User: Here is the target, a polymerase beta nucleotidyltransferase domain-containing protein from the Bacteroidota/Chlorobiota group: MNILTQHIDQINKLCESNSVRNLFSFGSVNSNKFTIKSDIDLVVEIDDNDPISYAEKYFNLKFKLEELLHRRIDLLEQKAIRNRFLKSEIDRTKVIVYGKSNADLA

And here is the starting design, a 72-residue minibinder: MLRKIAESILKEIEEEAKKNGFSDEMIKRLKDAFIKVVKEKAKNRGLDDKRELYEIRNIFLHAIEIFKEVNQ

In silico complex, binder last:
């Protein structure tokens, strides 16, 4: 059971309050390479078209997650990922943390 | 030193937003939001080095790039 699952109720509330559409974990947090010193790698899609509130929600989410988990959070923006190798690694290792899947649970 | 970096970043945000067609009102709102986030970071876990300011800068520059078509 990883650190994200242990705090999932509070993570869900933070995602709801920041208009998060999807939050995924990727990289070492999903593997046996994760240590007490590891950063937590997340990818987020925030559903907000106003650049001011978008940026504010991004940082509110990031800072509140760091406070909750007592760890540095590397929070990537799904919309801004342009490196094909990073995108491929994310797609191979990502695990849903919060989100409305493609209406699977509608 | 961090204040000088933050002031330089504010100029960068203004220049990038002007280049991408943001109004003076939106530029002011972007700059105010950057300051608010920096203050929130300082209260949360402290603001210890310039890397944290550049991380905040990058998100604001990304937001300008992502949403420039909305302002055209």
């Amino acid at each position: 059971m990883n650190i994200l699952t242990q705090h999932i109720d509070q993570i869900n509330k933070l995602c709801e309050s920041n208009s998060v559409r999807n939050l995924f974990s990727f990289g070492s947090v999903n593997s046996n390479k994760f240590t007490i010193k590891s950063d937590i790698d997340l990818v987020v899609e925030i559903d907000d078209n106003d650049p001011i509130s978008y940026a504010e929600k991004y940082f509110n989410l990031k800072f509140k997650l760091e406070e909750l988990l007592h760890r540095r959070i590397d929070l990537l923006e799904q919309k801004a990922i342009r490196n094909r190798f990073l995108k491929s690694e994310i797609d191979r290792t990502k695990v849903i943390v919060y989100g409305k899947s493609n209406a699977d649970l509608a | 030193m961090l204040r000088k970096i933050a002031e330089s970043i504010l100029k960068e945000i203004e220049e990038e937003a002007k280049k991408n067609g943001f109004s003076d009102e939106m530029i002011k709102r972007l700059k105010d939001a950057f300051i608010k986030v920096v203050k929130e970071k300082a209260k949360n876990r402290g603001l210890d080095d310039k890397r944290e300011l550049y991380e905040i800068r990058n998100i604001f520059l990304h937001a300008i790039e992502i949403f420039k078509e909305v302002n055209q």

Where do they meet?

Model: The binder's second and third helices lie across a largely helical patch of the target. Target residues Pro51, Ile52, Ala55, Tyr58, Phe59 and Phe63 form a hydrophobic surface, bordered by the charged Asp50, Glu56, Glu66, Arg72 and Glu77. All structures and binding outcomes here are computed predictions, and none has been measured.

User: Take I59V. In the third helix, binder Ile59 rests against target Ala55, Tyr58, Phe59 and Glu77. Is the variant a predicted improvement or a regression?

Model: A predicted improvement, and it becomes the baseline. Valine reaches the same four residues with one carbon fewer. The contacts alone don't explain the gain, but a smaller branched side chain may seat more comfortably here.

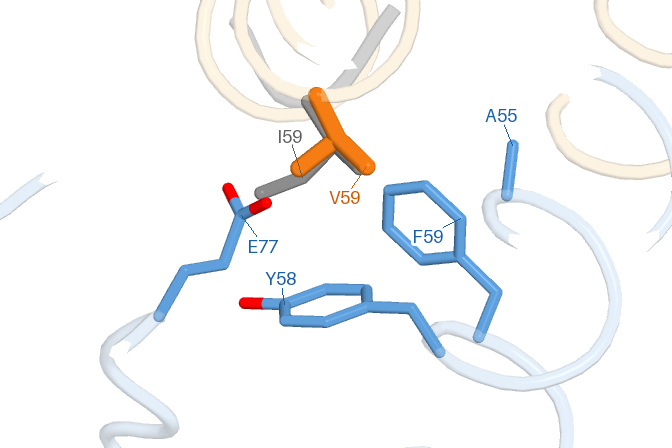
I59V beside target Ala55, Tyr58, Phe59 and Glu77, with the old side chain gray, the new one orange and target residues blue. In every panel, a dashed line is a polar contact in that particular model; the text goes by what most predictions agree on, which may be fewer bonds.

User: One turn along, binder Ala63 touches target Pro51. Is A63H likely to strengthen binding?

Model: No, it probably weakens it greatly, so alanine stays. The histidine leaves Pro51, meets target Tyr54 and hydrogen-bonds to target Glu77. Binder His62 loses its own bond to Glu77, and binder Val59 loses target Ala55 and Glu77. The ring seems too bulky for this spot and displaces its neighbors.

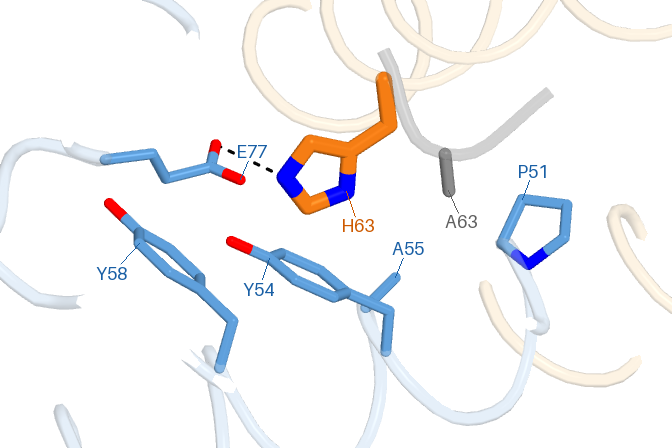
A63H with target Pro51, Tyr54, Ala55, Tyr58 and Glu77.

User: Binder Leu30, in the second helix, contacts target Pro51 and Ile52, while Ile56, in the third, contacts target Phe59. Is L30E+I56T a predicted upgrade?

Model: No, it is a steep predicted downgrade and is dropped. Glu30 keeps only Ile52, while Thr56 still meets Phe59. Binder Met26 also loses Ile52, and the salt bridge from binder Glu55 to target Arg72 breaks. Both changes put polar groups against hydrophobic surface, so either could be responsible.

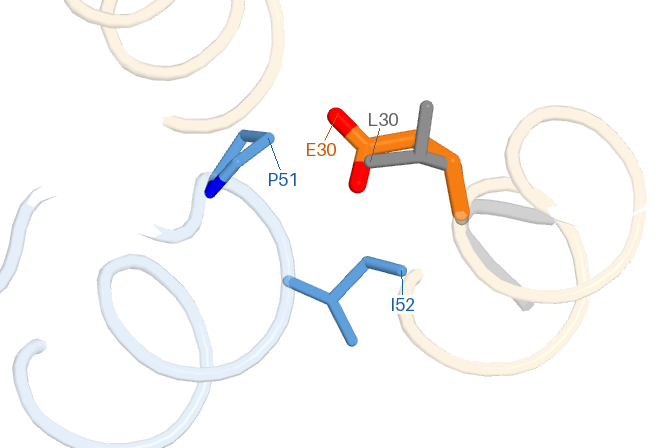
L30E with target Pro51 and Ile52.

User: I only have budget for predicted gains. Does I5V+N44L+N58D qualify? These binder residues, one per helix, have no steady target contact.

Model: It qualifies; predicted binding goes up, and all three join the baseline. Leu44 now lies against target Phe63, and binder Ile66 picks up target Ala80. Val5 and Asp58 still make no lasting contact. Covering an aromatic ring with leucine is a plausible reason, though this round cannot separate the three.

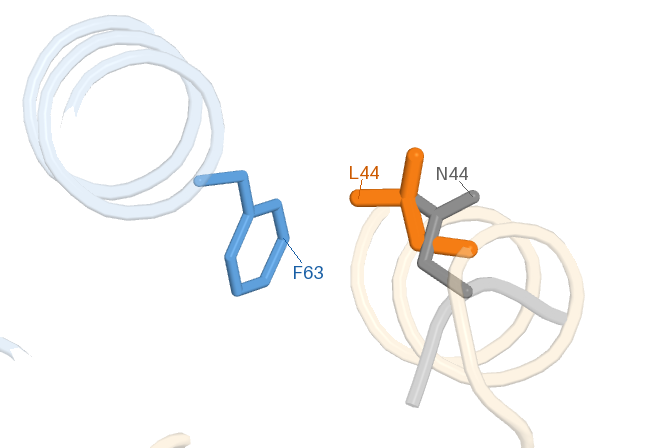
N44L with target Phe63.

User: In the third helix, binder His62 hydrogen-bonds to target Glu77 and leans on it and Ala80. Sort H62Q by prediction: stronger binder, weaker binder or no change.

Model: A much weaker binder by prediction, so histidine stays. Glutamine retains only Ala80. Binder Val59 also loses target Ala55 and Glu77, and binder Ala63 loses target Pro51. Glutamine can donate hydrogen bonds, but the more rigid ring may be what holds this stretch of helix in place.

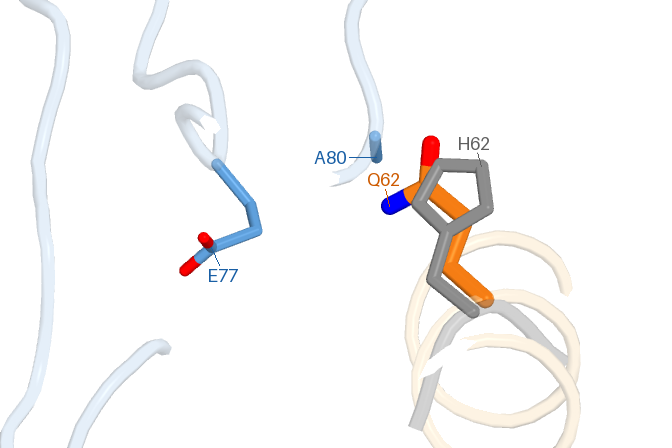
H62Q with target Glu77 and Ala80.

User: Binder Lys41, in the second helix, touches target Phe63 and forms a salt bridge with target Glu66. Is K41R expected to improve on the baseline or regress?

Model: Neither; it is predicted to be on par, and lysine stays. Arginine keeps both interactions, though it comes near the positive target Lys62, and binder Ile66 loses target Ala80. Either long, basic side chain appears to serve.

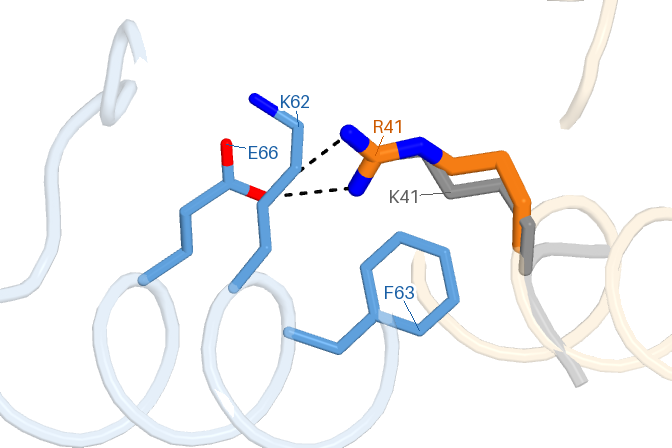
K41R with target Lys62, Phe63 and Glu66.

User: Binder Arg29, in the second helix, lies on target Ile52, and Val59 on target Ala55, Tyr58, Phe59 and Glu77. Is R29Q+V59I likely to strengthen binding?

Model: No, it probably weakens it sharply, and neither change is kept. Gln29 still reaches Ile52, but binder Ile59 holds only Tyr58 and Phe59, and binder His62 no longer presses against Glu77. Crowding by isoleucine would agree with the first round, though removing arginine's charge near target Asp50 may also matter.

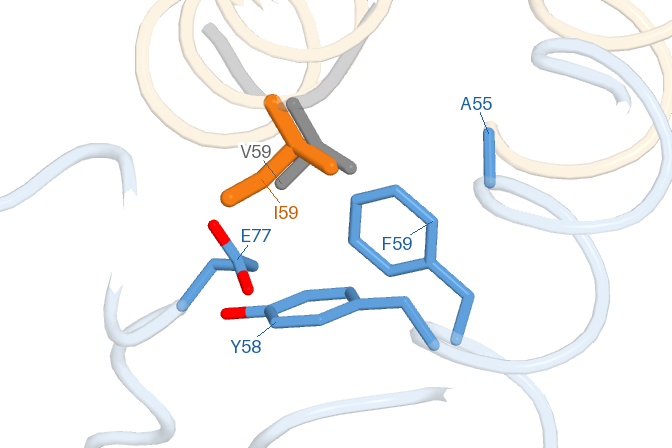
V59I with target Ala55, Tyr58, Phe59 and Glu77.

User: Late in the third helix, binder Phe67 contacts target Asn49, Pro51 and Tyr54. Is F67Y a predicted upgrade?

Model: No, the predictions make it a sideways move, so phenylalanine remains. Tyrosine keeps only Pro51, while binder Ile66 shifts from target Lys79 and Ala80 onto Tyr54. An aromatic ring against the proline may be enough, with the neighbor making up for lost contacts.

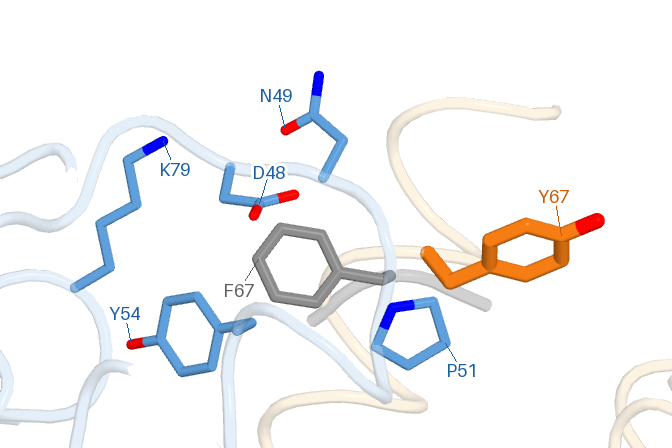
F67Y with target Asp48, Asn49, Pro51, Tyr54 and Lys79.

User: Binder Glu40, in the second helix, rests on target Phe63. Does E40M fit a budget reserved for predicted gains?

Model: It doesn't; predicted binding falls a long way, and glutamate stays. Methionine touches target Asn60 and Phe63, and binder Ile56 also reaches that ring. However, binder Val59 loses target Ala55, and both Val59 and His62 lose packing against target Glu77. The added hydrophobic contact may pull the binder toward Phe63 at the center's expense.

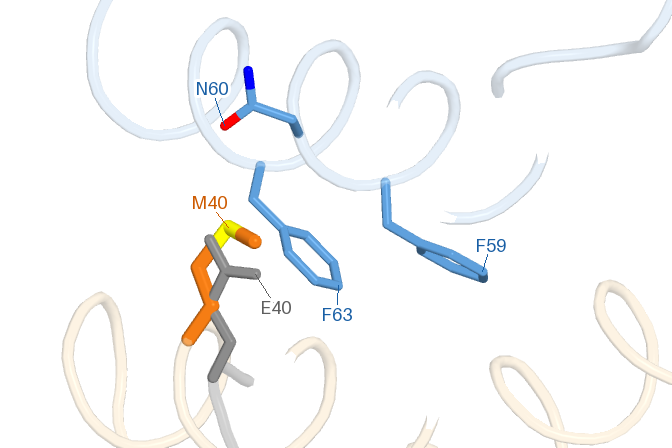
E40M with target Phe59, Asn60 and Phe63.

User: Binder Val37 contacts target Phe59 and Phe63, binder Glu55 pairs with target Arg72, and binder Val70 grazes target Asn49. Which predicted bin takes V37I+E55D+V70S: stronger, weaker or no change?

Model: No change is predicted, and the baseline stands. Ile37 adds target Ala55 and Glu56, while binder Ala33 loses Glu56. The shorter Asp55 gives up the salt bridge and just brushes target Phe59, and Ser70 has no steady partner. Gains and losses may cancel, or each may be minor.

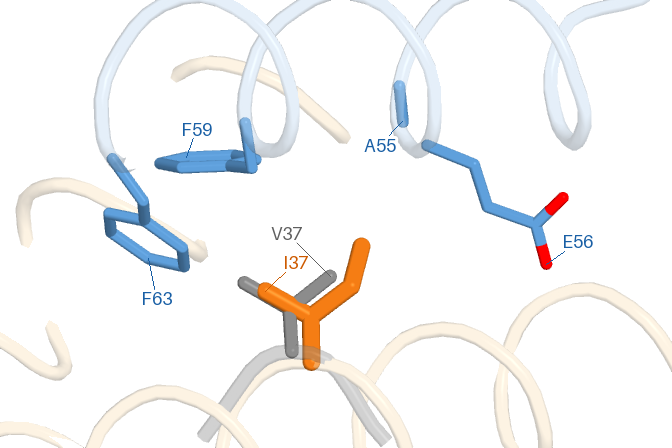
V37I with target Ala55, Glu56, Phe59 and Phe63.

User: Near the binder's C-terminus, Asn71 touches target Pro51. Is N71Y a modelled improvement or a regression?

Model: Neither; it is modelled as level with the baseline and isn't kept. Tyrosine retains Pro51 and adds packing and a hydrogen bond with target Asp50, while binder Ile66 loses target Ala80. A bond at the rim competes with water, which may be why it earns so little.

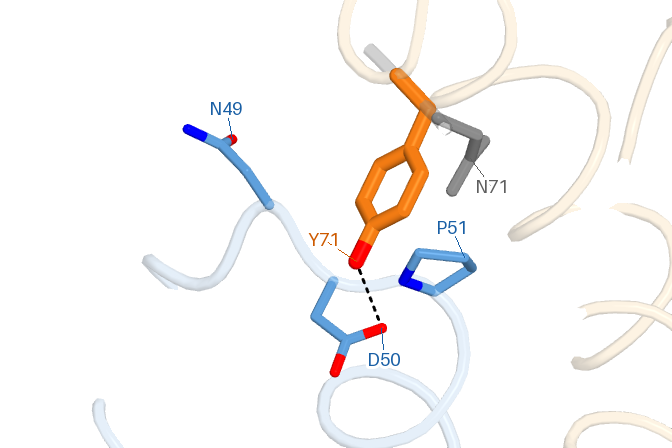
N71Y with target Asn49, Asp50 and Pro51.

User: Met1, at the binder's flexible start, has no steady target contact. Is M1S likely to strengthen binding?

Model: Yes, likely, and it enters the baseline. Serine makes no lasting contact either, so the interface offers no explanation. Serine often caps the beginning of a helix, but a benefit to the fold is only a guess.

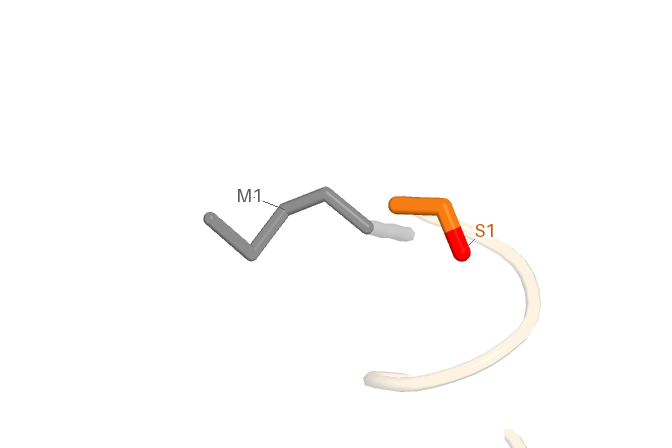
M1S, with no target residue close enough to be drawn.

User: Binder Lys28, in the second helix, also lacks a steady partner on the target. Is K28S a predicted upgrade?

Model: No, it is a sideways move in the predictions, and lysine stays. Serine doesn't engage the target either. The position probably faces solvent, where either polar residue will do.

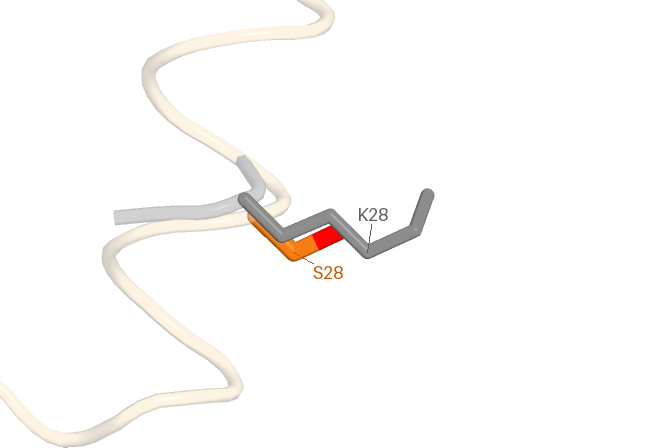
K28S, with no target residue near enough to show.

User: Binder Glu65, in the third helix, makes no regular contact with the target. If I can only afford predicted gains, does E65D qualify?

Model: It doesn't; predicted binding is flat, so glutamate remains. Aspartate only skims target Arg82. The charges are complementary, but the encounter seems too marginal to help.

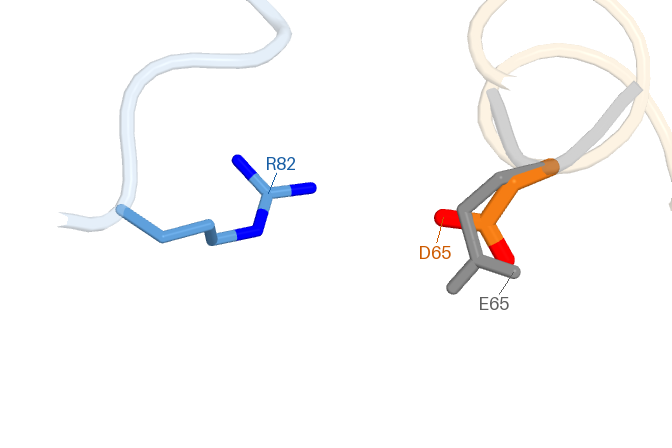
E65D with target Arg82.

User: Binder Phe22, in the loop before the second helix, touches target Pro51, and Ala33, within that helix, touches target Glu56. Is F22M+A33V predicted to be stronger, weaker or unchanged?

Model: A stronger binder by prediction, and both changes join the baseline. Met22 keeps Pro51, while Val33 reaches target Ala55 as well as Glu56. Binder Val59 gives up Ala55, and target Asn49 passes from binder Phe67 to Ile66. Valine may fill space that alanine leaves empty, but the flexible methionine could contribute too.

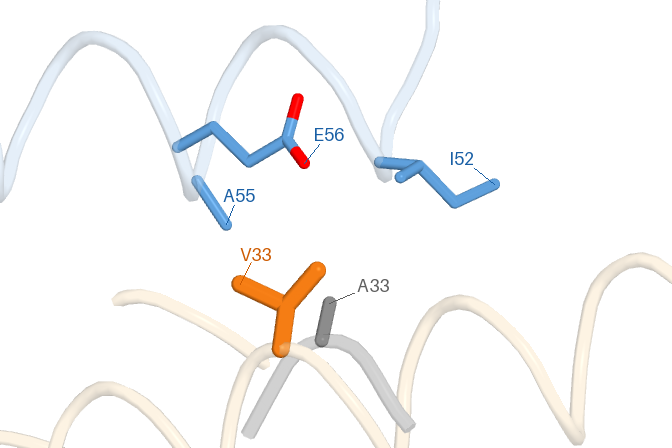
A33V with target Ile52, Ala55 and Glu56.

User: In the second helix, binder Val33 contacts target Ala55 and Glu56, and Arg45 forms a salt bridge with target Glu66. Is V33L+R45S a predicted improvement or a regression?

Model: Neither; it is predicted to match the baseline, which stays. Leu33 adds target Ile52 just as binder Met26 loses it, and Ser45 has no steady contact. The site apparently accommodates leucine, though a gain there could be masking the cost of the lost bridge.

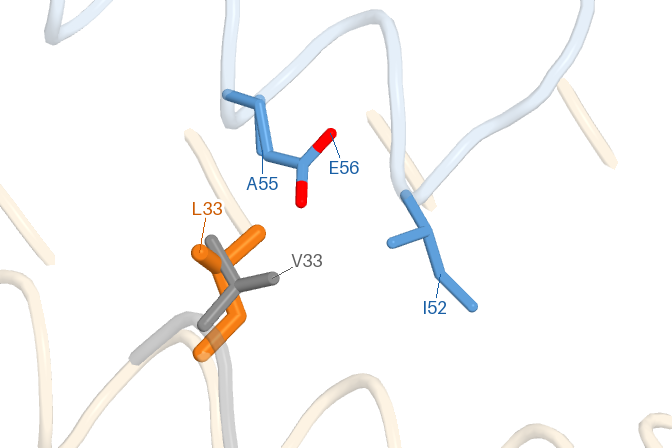
V33L with target Ile52, Ala55 and Glu56.

User: Back to binder Glu40, which lies against target Phe63. Is E40R likely to strengthen binding?

Model: No, it is probably neutral, and glutamate stays. Arginine keeps Phe63 and hydrogen-bonds to target Asn60, but sits near the positive target Lys64. Given the result with methionine, this position seems to prefer a long side chain with a charged tip of either sign.

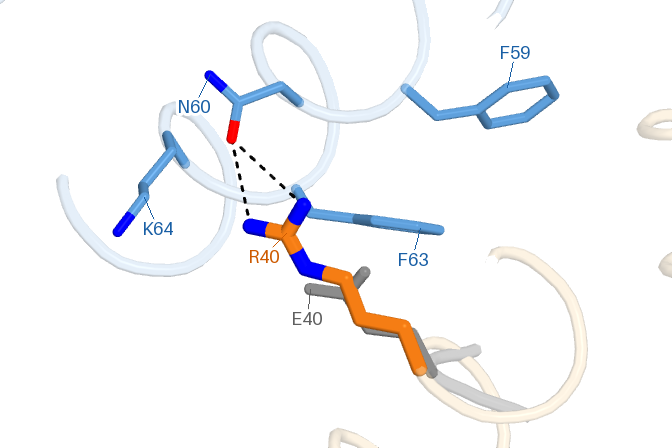
E40R with target Phe59, Asn60, Phe63 and Lys64.

User: Binder Arg45 pairs with target Glu66, and binder Glu65 has no steady partner. Is R45Q+E65D a predicted upgrade?

Model: No, it is a predicted sideways move and isn't adopted. Gln45 replaces the salt bridge with a hydrogen bond to Glu66, and Asp65 makes no lasting contact. Since E65D alone is neutral in the predictions, the charge at binder position 45 looks dispensable.

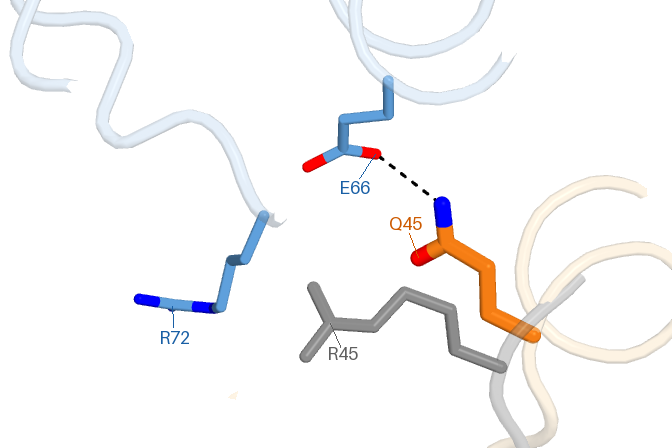
R45Q with target Glu66 and Arg72.

User: Which design comes out best overall?

Model: The one carrying M1S+I5V+F22M+A33V+N44L+N58D+I59V. It is predicted to bind far better than the starting design, and its interface is modelled with confidence.

Its sequence is: SLRKVAESILKEIEEEAKKNGMSDEMIKRLKDVFIKVVKEKAKLRGLDDKRELYEIRDVFLHAIEIFKEVNQ

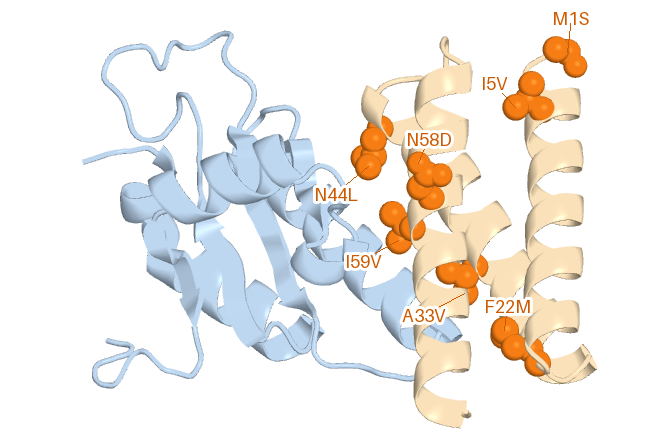
The whole final complex, with the target pale blue, the binder pale orange and side chains that differ from the start as orange spheres.

User: So what does this target want from a binder?

Model: The predictions favor a close fit along the binder's third helix. That means compact valine at 59 against target Tyr58, Phe59 and Glu77, histidine at 62 to hydrogen-bond with Glu77, and a small alanine at 63 against target Pro51.

Around these, they favor hydrophobic cover. Binder Met22, Met26, Leu30 and an aromatic residue at 67 surround target Pro51 and Ile52. Binder Val33 meets target Ala55, binder Val37, Ile56 and Phe60 cover target Phe59, and binder Leu44 joins the cover on target Phe63. Several of these arrive in combination or are never varied, so their individual worth is uncertain.

The rim looks more forgiving. The binder accepts either charge at 40, lysine or arginine at 41, and glutamine at 45, while an extra hydrogen bond from 71 brings no predicted gain.

The predictions argue against bulk at binder position 63, glutamine at 62, methionine at 40, polar residues at 30 and 56 together, and isoleucine at 59, especially alongside glutamine at 29. Above all, they disfavor new contacts that come at the cost of the hold binder Val59 and His62 have on target Glu77.